# Substitutions in a nanobody designed against acyl carrier protein

The chosen site on acyl carrier protein is a largely helical surface on which acidic side chains surround a small nonpolar patch. A binder has to cover that patch without leaving the neighboring carboxylates stripped of both water and polar partners.

Target sequence: MSDQIFQRVKQIIVKQLGVDEDKVTLEARFIDDLGADSLDTVEVVMAFEEEFGCEISDDASQKIMSVQDAVSFLSENATK

Starting design, a 117-residue nanobody: QVQLQESGGGLVEAGGSLRLSCLGSGLTSSIYAVGWFRQAPGKEREFVASIFLRRGTTNYADSVKGRFTISRDNAKNTVYLQMSSLKPEDTAVYYCAGRISPSNYVWGQGTQVTVSS

Predicted structure:
Amino acid sequence: MSDQIFQRVKQIIVKQLGVDEDKVTLEARFIDDLGADSLDTVEVVMAFEEEFGCEISDDASQKIMSVQDAVSFLSENATK
Amino acid sequence: QVQLQESGGGLVEAGGSLRLSCLGSGLTSSIYAVGWFRQAPGKEREFVASIFLRRGTTNYADSVKGRFTISRDNAKNTVYLQMSSLKPEDTAVYYCAGRISPSNYVWGQGTQVTVSS
Repeated sequence: MSDQIFQRVKQIIVKQLGVDEDKVTLEARFIDDLGADSLDTVEVVMAFEEEFGCEISDDASQKIMSVQDAVSFLSENATK
Repeated sequence: QVQLQESGGGLVEAGGSLRLSCLGSGLTSSIYAVGWFRQAPGKEREFVASIFLRRGTTNYADSVKGRFTISRDNAKNTVYLQMSSLKPEDTAVYYCAGRISPSNYVWGQGTQVTVSS
């Protein structure tokens, strides 16, 4: 279920960005809402690859701007 | 060009410890994270641990959590993997990898770790 993926995504975001769990909603945007800069988003995307066992191309990573974007991508591409 | 060189591999008895080193001239410029991967004969290369250089965040594969520790020494441009409580299942070639972007890696040549029972 995507809820299990959402919880895993949330924990990565909390760890990588140092934000409170309650700030990490599906609608939250990495830069606008969670205080990430462009370098933070690179590291967050790399952490998603490590957790979910998938490759996230540079083109795909540019389309991942919100938590929901990440959950949608990982639901379709995760291998673990 | 960035060059990564692993060292510290060898033969160790089960339950023992070993520290791997990854030395690289480009660790402070174009690389965002350093990871360790391993590949046993006949198996796919698998993620072991990573350290994100900007914030120092570490990540571990479930199979090594609590036993392995990744760290870095910025002054020496070196990343370490401290391996403890080693098991025969940890036997593999261990590769250091520098990540330039989400899908791009620079790989070292690998160092053999053999854990005897």

All structures and binding effects described here are computational estimates that only experiment could confirm. Residues are numbered sequentially along each chain, not by an antibody scheme. Every substitution is in the binder, and each variant is made from, and compared with, the best design so far.

In the starting model, binder Y32, F52, R99 and P102 gather around target M46. Binder R54 and R55 pair with target D40, while binder T57 and T58 reach target K15 and Q16.

## F52R/S101T

Upon F52R/S101T, the complex is predicted to form less readily. In CDR2, F52 lies against target E43, M46, A47 and E50, whereas S101 in CDR3 only grazes target M46 and D58. The variant has no reliable docked structure. Arginine may replace the flat ring poorly despite the nearby acids, but the two substitutions cannot be judged separately. Neither is kept.

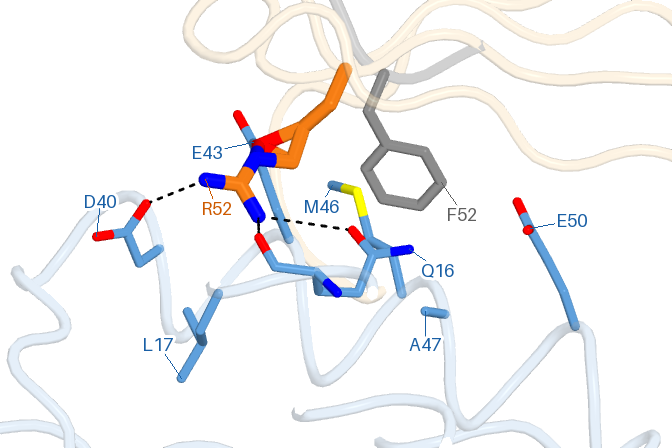
F52R near target E43, M46, A47 and E50, with the old side chain gray, the new one orange and target residues blue. These views use one predicted model apiece and draw its polar contacts as dashes; the description keeps to bonds found in a majority of the models.

## F52L/Y105V

Introducing F52L/Y105V gives a decline in predicted binding. Leucine keeps position 52 nonpolar but lacks the broad aromatic face, and valine replaces a CDR3 tyrosine that just brushes target E49. The new contacts are uncertain, and either change could be responsible. Both are dropped.

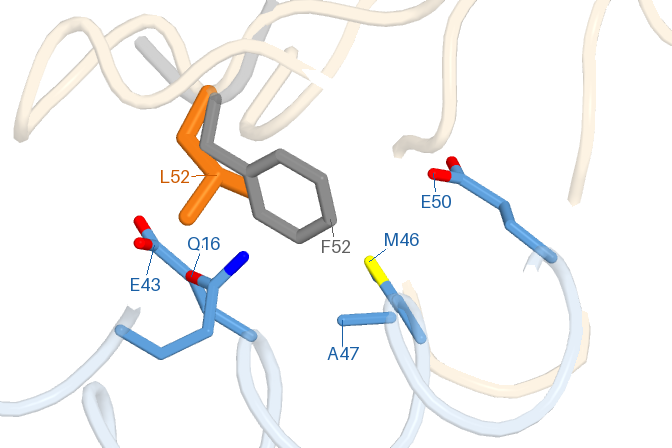
F52L, laid onto the earlier design's pose, near target E43, M46, A47 and E50.

## R99K

With R99K, predicted affinity is lowered. In CDR3, R99 rests against target M46, hydrogen-bonds to its backbone and forms salt bridges with target E49 and E50. The lysine variant cannot be placed with confidence. Since the charge is preserved, the reach and multiple hydrogen-bond donors of the guanidinium group probably matter. R99 stays.

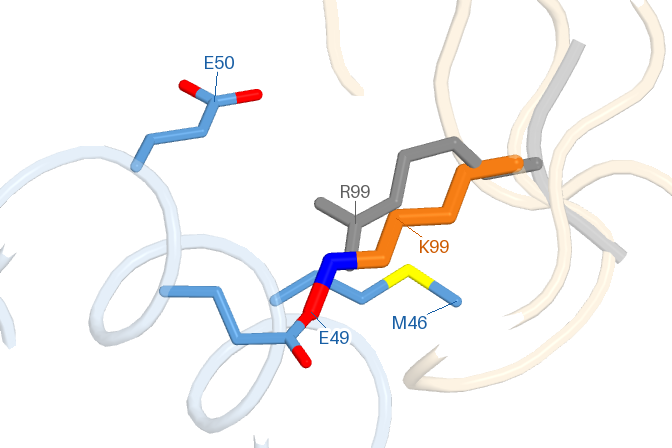
R99K beside target M46, E49 and E50.

## F52E

Upon F52E, the complex is expected to form less readily, and no dependable binding geometry emerges. The substitution removes the ring covering target M46 and A47 and would bring a carboxylate close to target E43 and E50. Lost packing and charge repulsion are both plausible causes. F52 is retained.

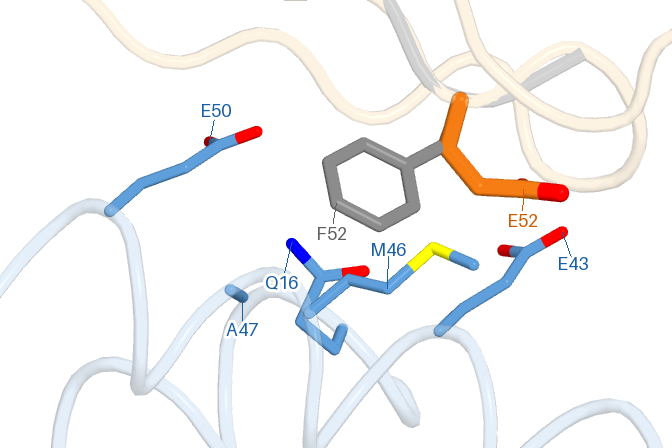
F52E, laid onto the earlier design's pose, near target E43, M46, A47 and E50.

## S50N

Introducing S50N brings a decline in modelled binding. The hydroxyl of binder S50, in CDR2, hydrogen-bonds to target E50. Asparagine can also donate hydrogen bonds, but its larger amide may not fit the same space, an inference that the uncertain docking leaves untested. The serine stays.

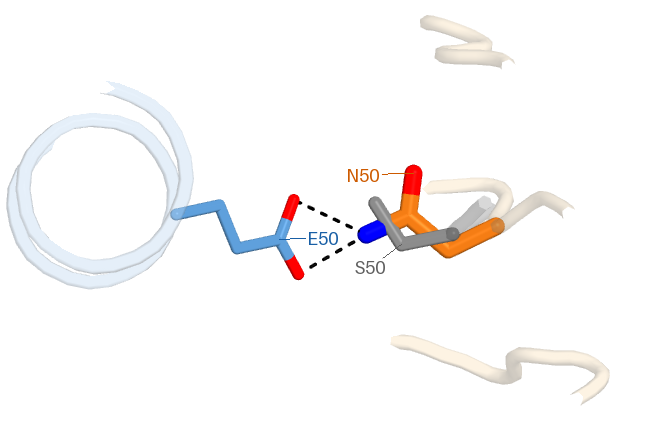
S50N beside target E50.

## F52N/N59V

For F52N/N59V, computed affinity is lowered. A small polar amide replaces the ring over target M46 and A47, and valine replaces a CDR2 asparagine in marginal contact with target K15, Q16 and E50. No trustworthy complex results. Loss of the ring would fit the other variants at position 52, although N59V may contribute. The pair is discarded.

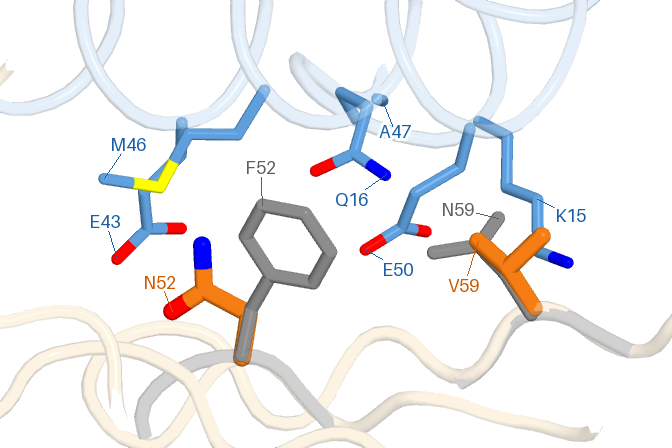
F52N/N59V, laid onto the earlier design's pose, near target K15, Q16, M46 and E50.

## R54G/P102G

Upon R54G/P102G, the complex is predicted to form less readily. In CDR2, R54 forms salt bridges with target D37 and D40 and leans on target L39. In CDR3, P102 covers target V45 and M46. Glycines remove both side chains and may loosen both loops, but the variant's placement is unresolved and the loss cannot be apportioned. Neither is carried forward.

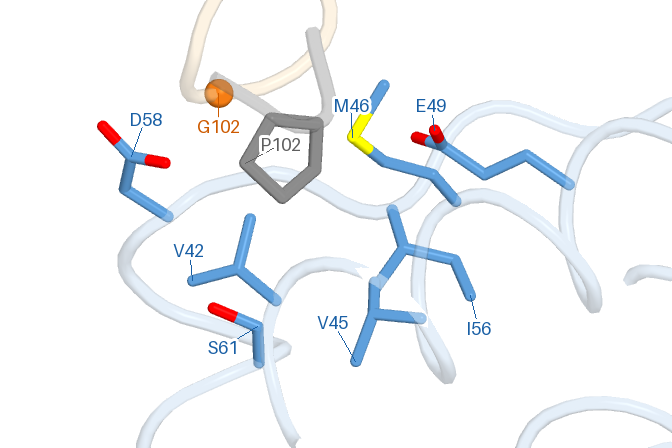
P102G near target V45, M46 and D58.

## P102K

Introducing P102K leads to a decline in predicted binding, without a convincing model of the complex. Although target E49 and D58 are nearby, proline's own partners are the nonpolar V45 and M46, which a charged side chain probably suits less well. The starting design remains the best so far.

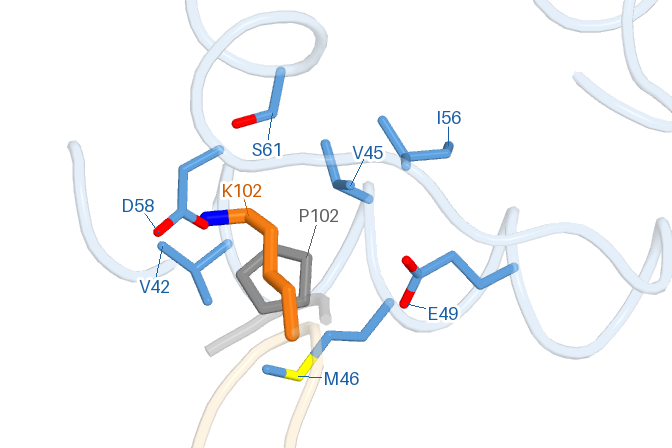
P102K near target V45, M46, E49 and D58.

## A33S

With A33S, predicted affinity is raised. This CDR1 position exchanges a glancing contact with target M46 for an equally light one with target E50. Elsewhere, binder T57 gains a hydrogen bond to target Q16, and binder N59 gains one to target E50. Binder Y32 leaves target L39, and R99 loses its bonds to the target's M46 backbone and E50 side chain.

The serine's own contact does not explain the gain, which may come from a small resettling of the interface. A33S is carried forward.

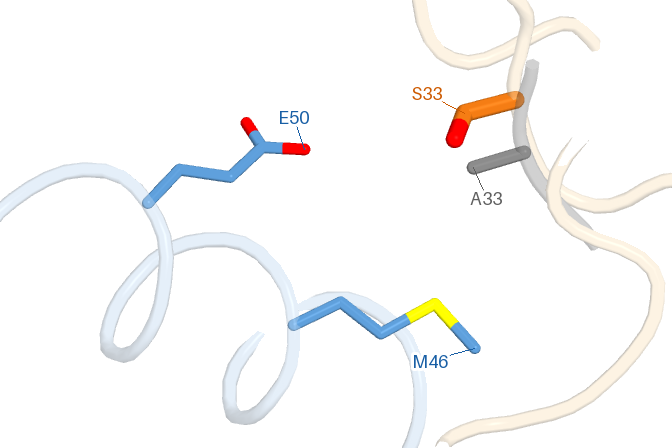
A33S beside target M46 and E50.

## P102L

Upon P102L, the complex is predicted to form much more readily. In the A33S design, proline contacts only target M46, while leucine spreads across target V45, M46 and D58. A longer, branched hydrocarbon appears to cover the nonpolar patch more fully without bringing a charge onto it. A33S/P102L becomes the best design so far.

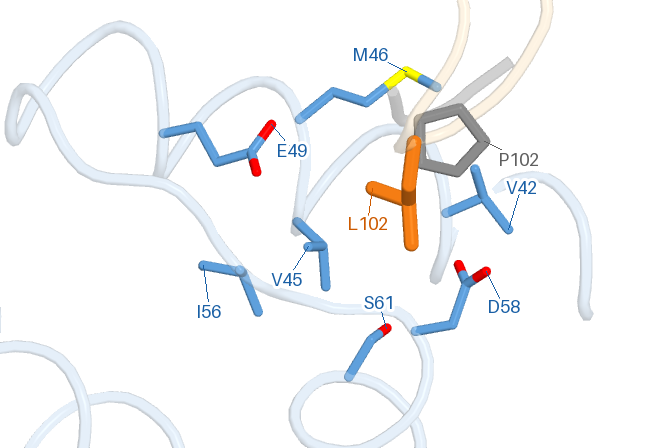
P102L near target V45, M46 and D58.

## L102K

Introducing L102K gives a decline in computed binding. Lysine keeps the contact with target M46 and adds a salt bridge to target E49 and a hydrogen bond to the backbone of target I56, but it gives up packing against V45 and D58. As P102K also suggests, nonpolar coverage seems more valuable here than added polar bonds. L102 is kept.

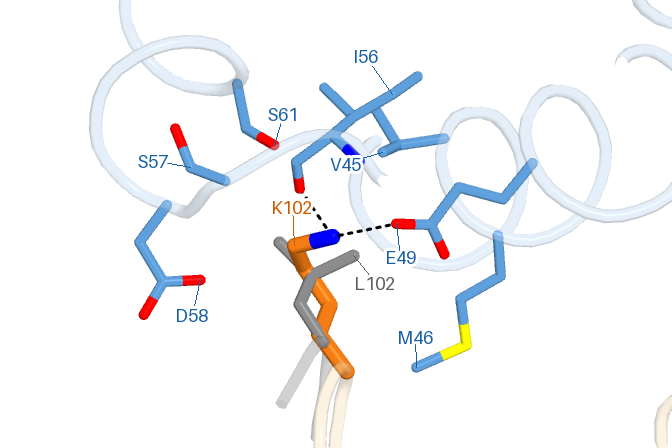
L102K near target V45, M46, E49, I56 and D58.

## R55Y

With R55Y, predicted affinity is sharply lowered. In CDR2, R55 forms a salt bridge with target D40, and the tyrosine variant has no credible docked arrangement. A bulky neutral ring cannot supply the countercharge, which is a likely reason for the loss. The substitution is dropped.

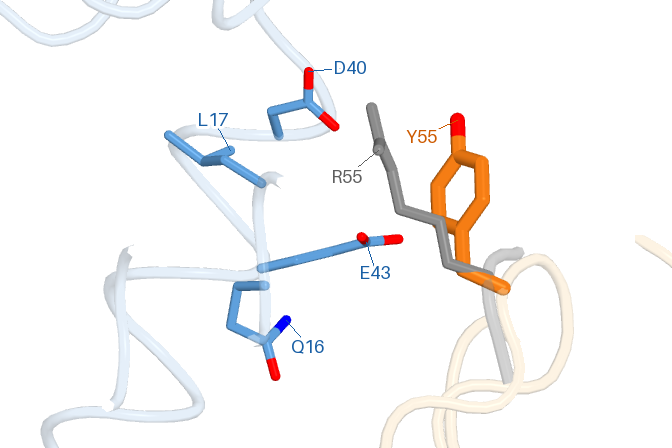
R55Y, laid onto the earlier design's pose, near target Q16, D40 and E43.

## N104L

Upon N104L, the complex is expected to form about as readily as before. Neither side chain at this CDR3 position makes lasting contact with the target, so the added hydrocarbon seems to have nothing to cover. Elsewhere, binder Y32 regains target L39, while binder D62 approaches the like-charged target E51. N104L is not adopted.

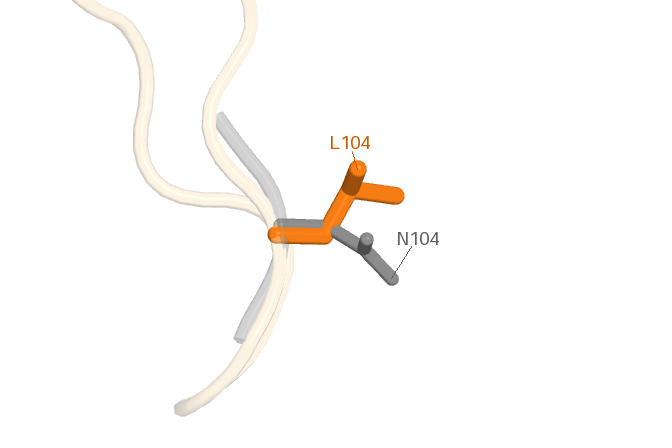
N104L, with no target residue close enough to be drawn.

## Y32L/R55K

Introducing Y32L/R55K yields an improvement in predicted binding. In CDR1, leucine preserves the tyrosine's contacts with target V42 and M46 and adds E43. Lysine preserves the salt bridge to target D40 and adds a hydrogen bond to the backbone of target Q16, although binder L102 loses contact with target D58.

Closer nonpolar fit and a better-placed cation are both possible explanations, and neither substitution is tested alone. Both are carried forward with A33S/P102L.

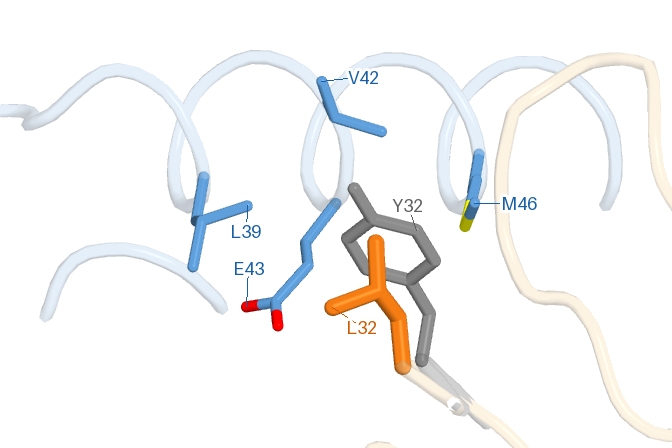
Y32L near target V42, E43 and M46.

## R54H

For R54H, modelled affinity is greatly lowered. In the best design so far, R54 forms salt bridges with target D37, D40 and E43 and lies along L39 and E43. Histidine still touches all of these, but hydrogen bonds replace the salt bridges.

Binder S33 gains contact with target M46, and the backbone at binder positions 53 to 55 bonds to target E43. Meanwhile, binder L32 leaves target E43, framework F47 leaves target E50, and K55 loses its bond to target Q16. A shorter, mostly neutral side chain apparently cannot balance this acidic cluster, even with new contacts around it. R54 stays.

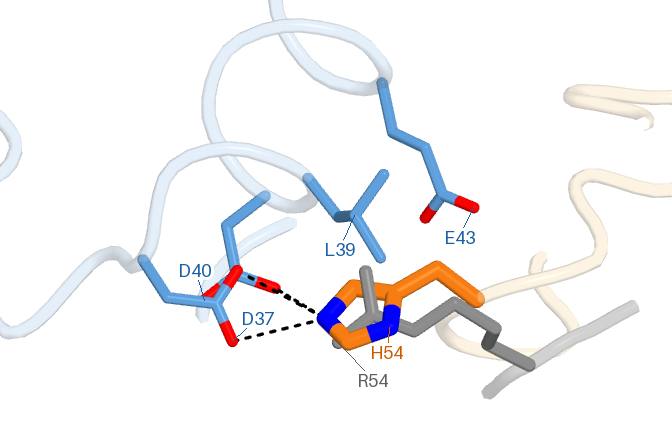
R54H near target D37, L39, D40 and E43.

## R54Q

Upon R54Q, the complex is predicted to form far less readily, and its geometry is uncertain. Glutamine offers hydrogen-bond donors but no charge to target D37, D40 and E43. As with histidine, polarity alone appears insufficient, and the substitution is not kept.

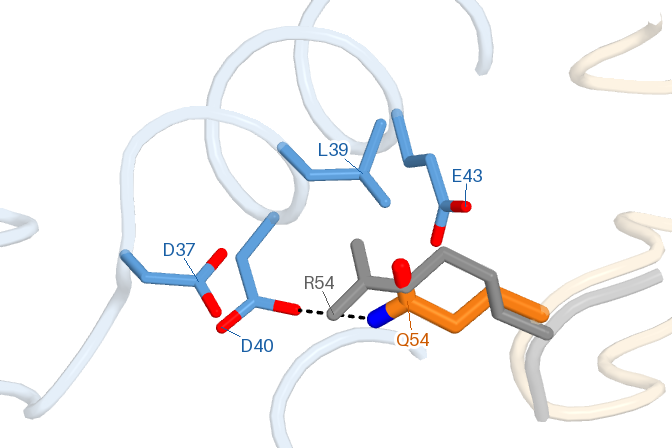
R54Q near target D37, L39, D40 and E43.

## R54V

Introducing R54V causes a steep decline in predicted binding. Valine makes none of the salt bridges and only skims target L39 and E43. Binder L32 also loses target E43, and F52 loses target E50. Every replacement tried at position 54 removes both length and a dependable positive charge, so both may matter. The arginine is retained.

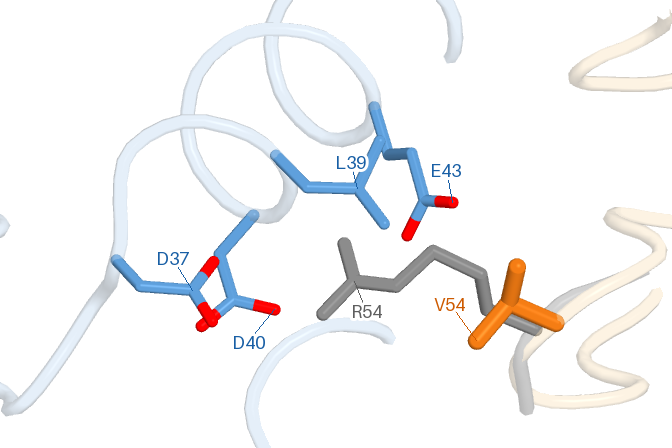
R54V near target D37, L39, D40 and E43.

## The resulting design

The best design overall carries Y32L/A33S/R55K/P102L. It is predicted to bind far better than the starting design, and its interface is modelled with confidence.

Final sequence: QVQLQESGGGLVEAGGSLRLSCLGSGLTSSILSVGWFRQAPGKEREFVASIFLRKGTTNYADSVKGRFTISRDNAKNTVYLQMSSLKPEDTAVYYCAGRISLSNYVWGQGTQVTVSS

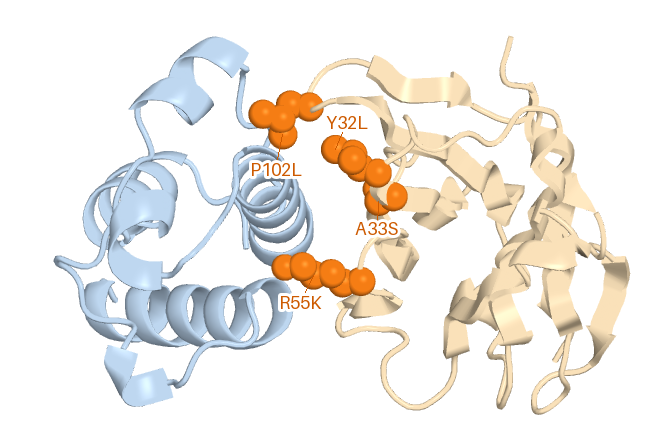
The whole final complex, with the target pale blue, the binder pale orange and the side chains that differ from the start as orange spheres.

## What the predictions favor against this target

The predictions favor nonpolar coverage of target V42, V45, M46 and A47, supplied by binder L32, F52 and L102. Leucine at 102 gives the clearest single gain, whereas the evidence for leucine at 32 is shared with R55K. Position 52 appears to need its aromatic ring, although only the glutamate replacement is tested alone.

Around that patch, the models favor well-placed cations: arginine at binder position 54 for target D37, D40 and E43, lysine or arginine at 55 for D40, and arginine at 99 for E49.

Small polar groups complete the modelled interface. Binder S50 and N59 bond to target E50, T57 and N59 to Q16, the T58 backbone to K15, and S103 to D58. Serine is also preferred to alanine at binder position 33, perhaps indirectly.

The predictions argue against neutral residues at binder positions 54 and 55, an acid at 52, asparagine at 50, and lysine at 99 or 102. Acidic as this target is, positive charge appears to help only where it reaches the carboxylates without sacrificing coverage of the nonpolar patch.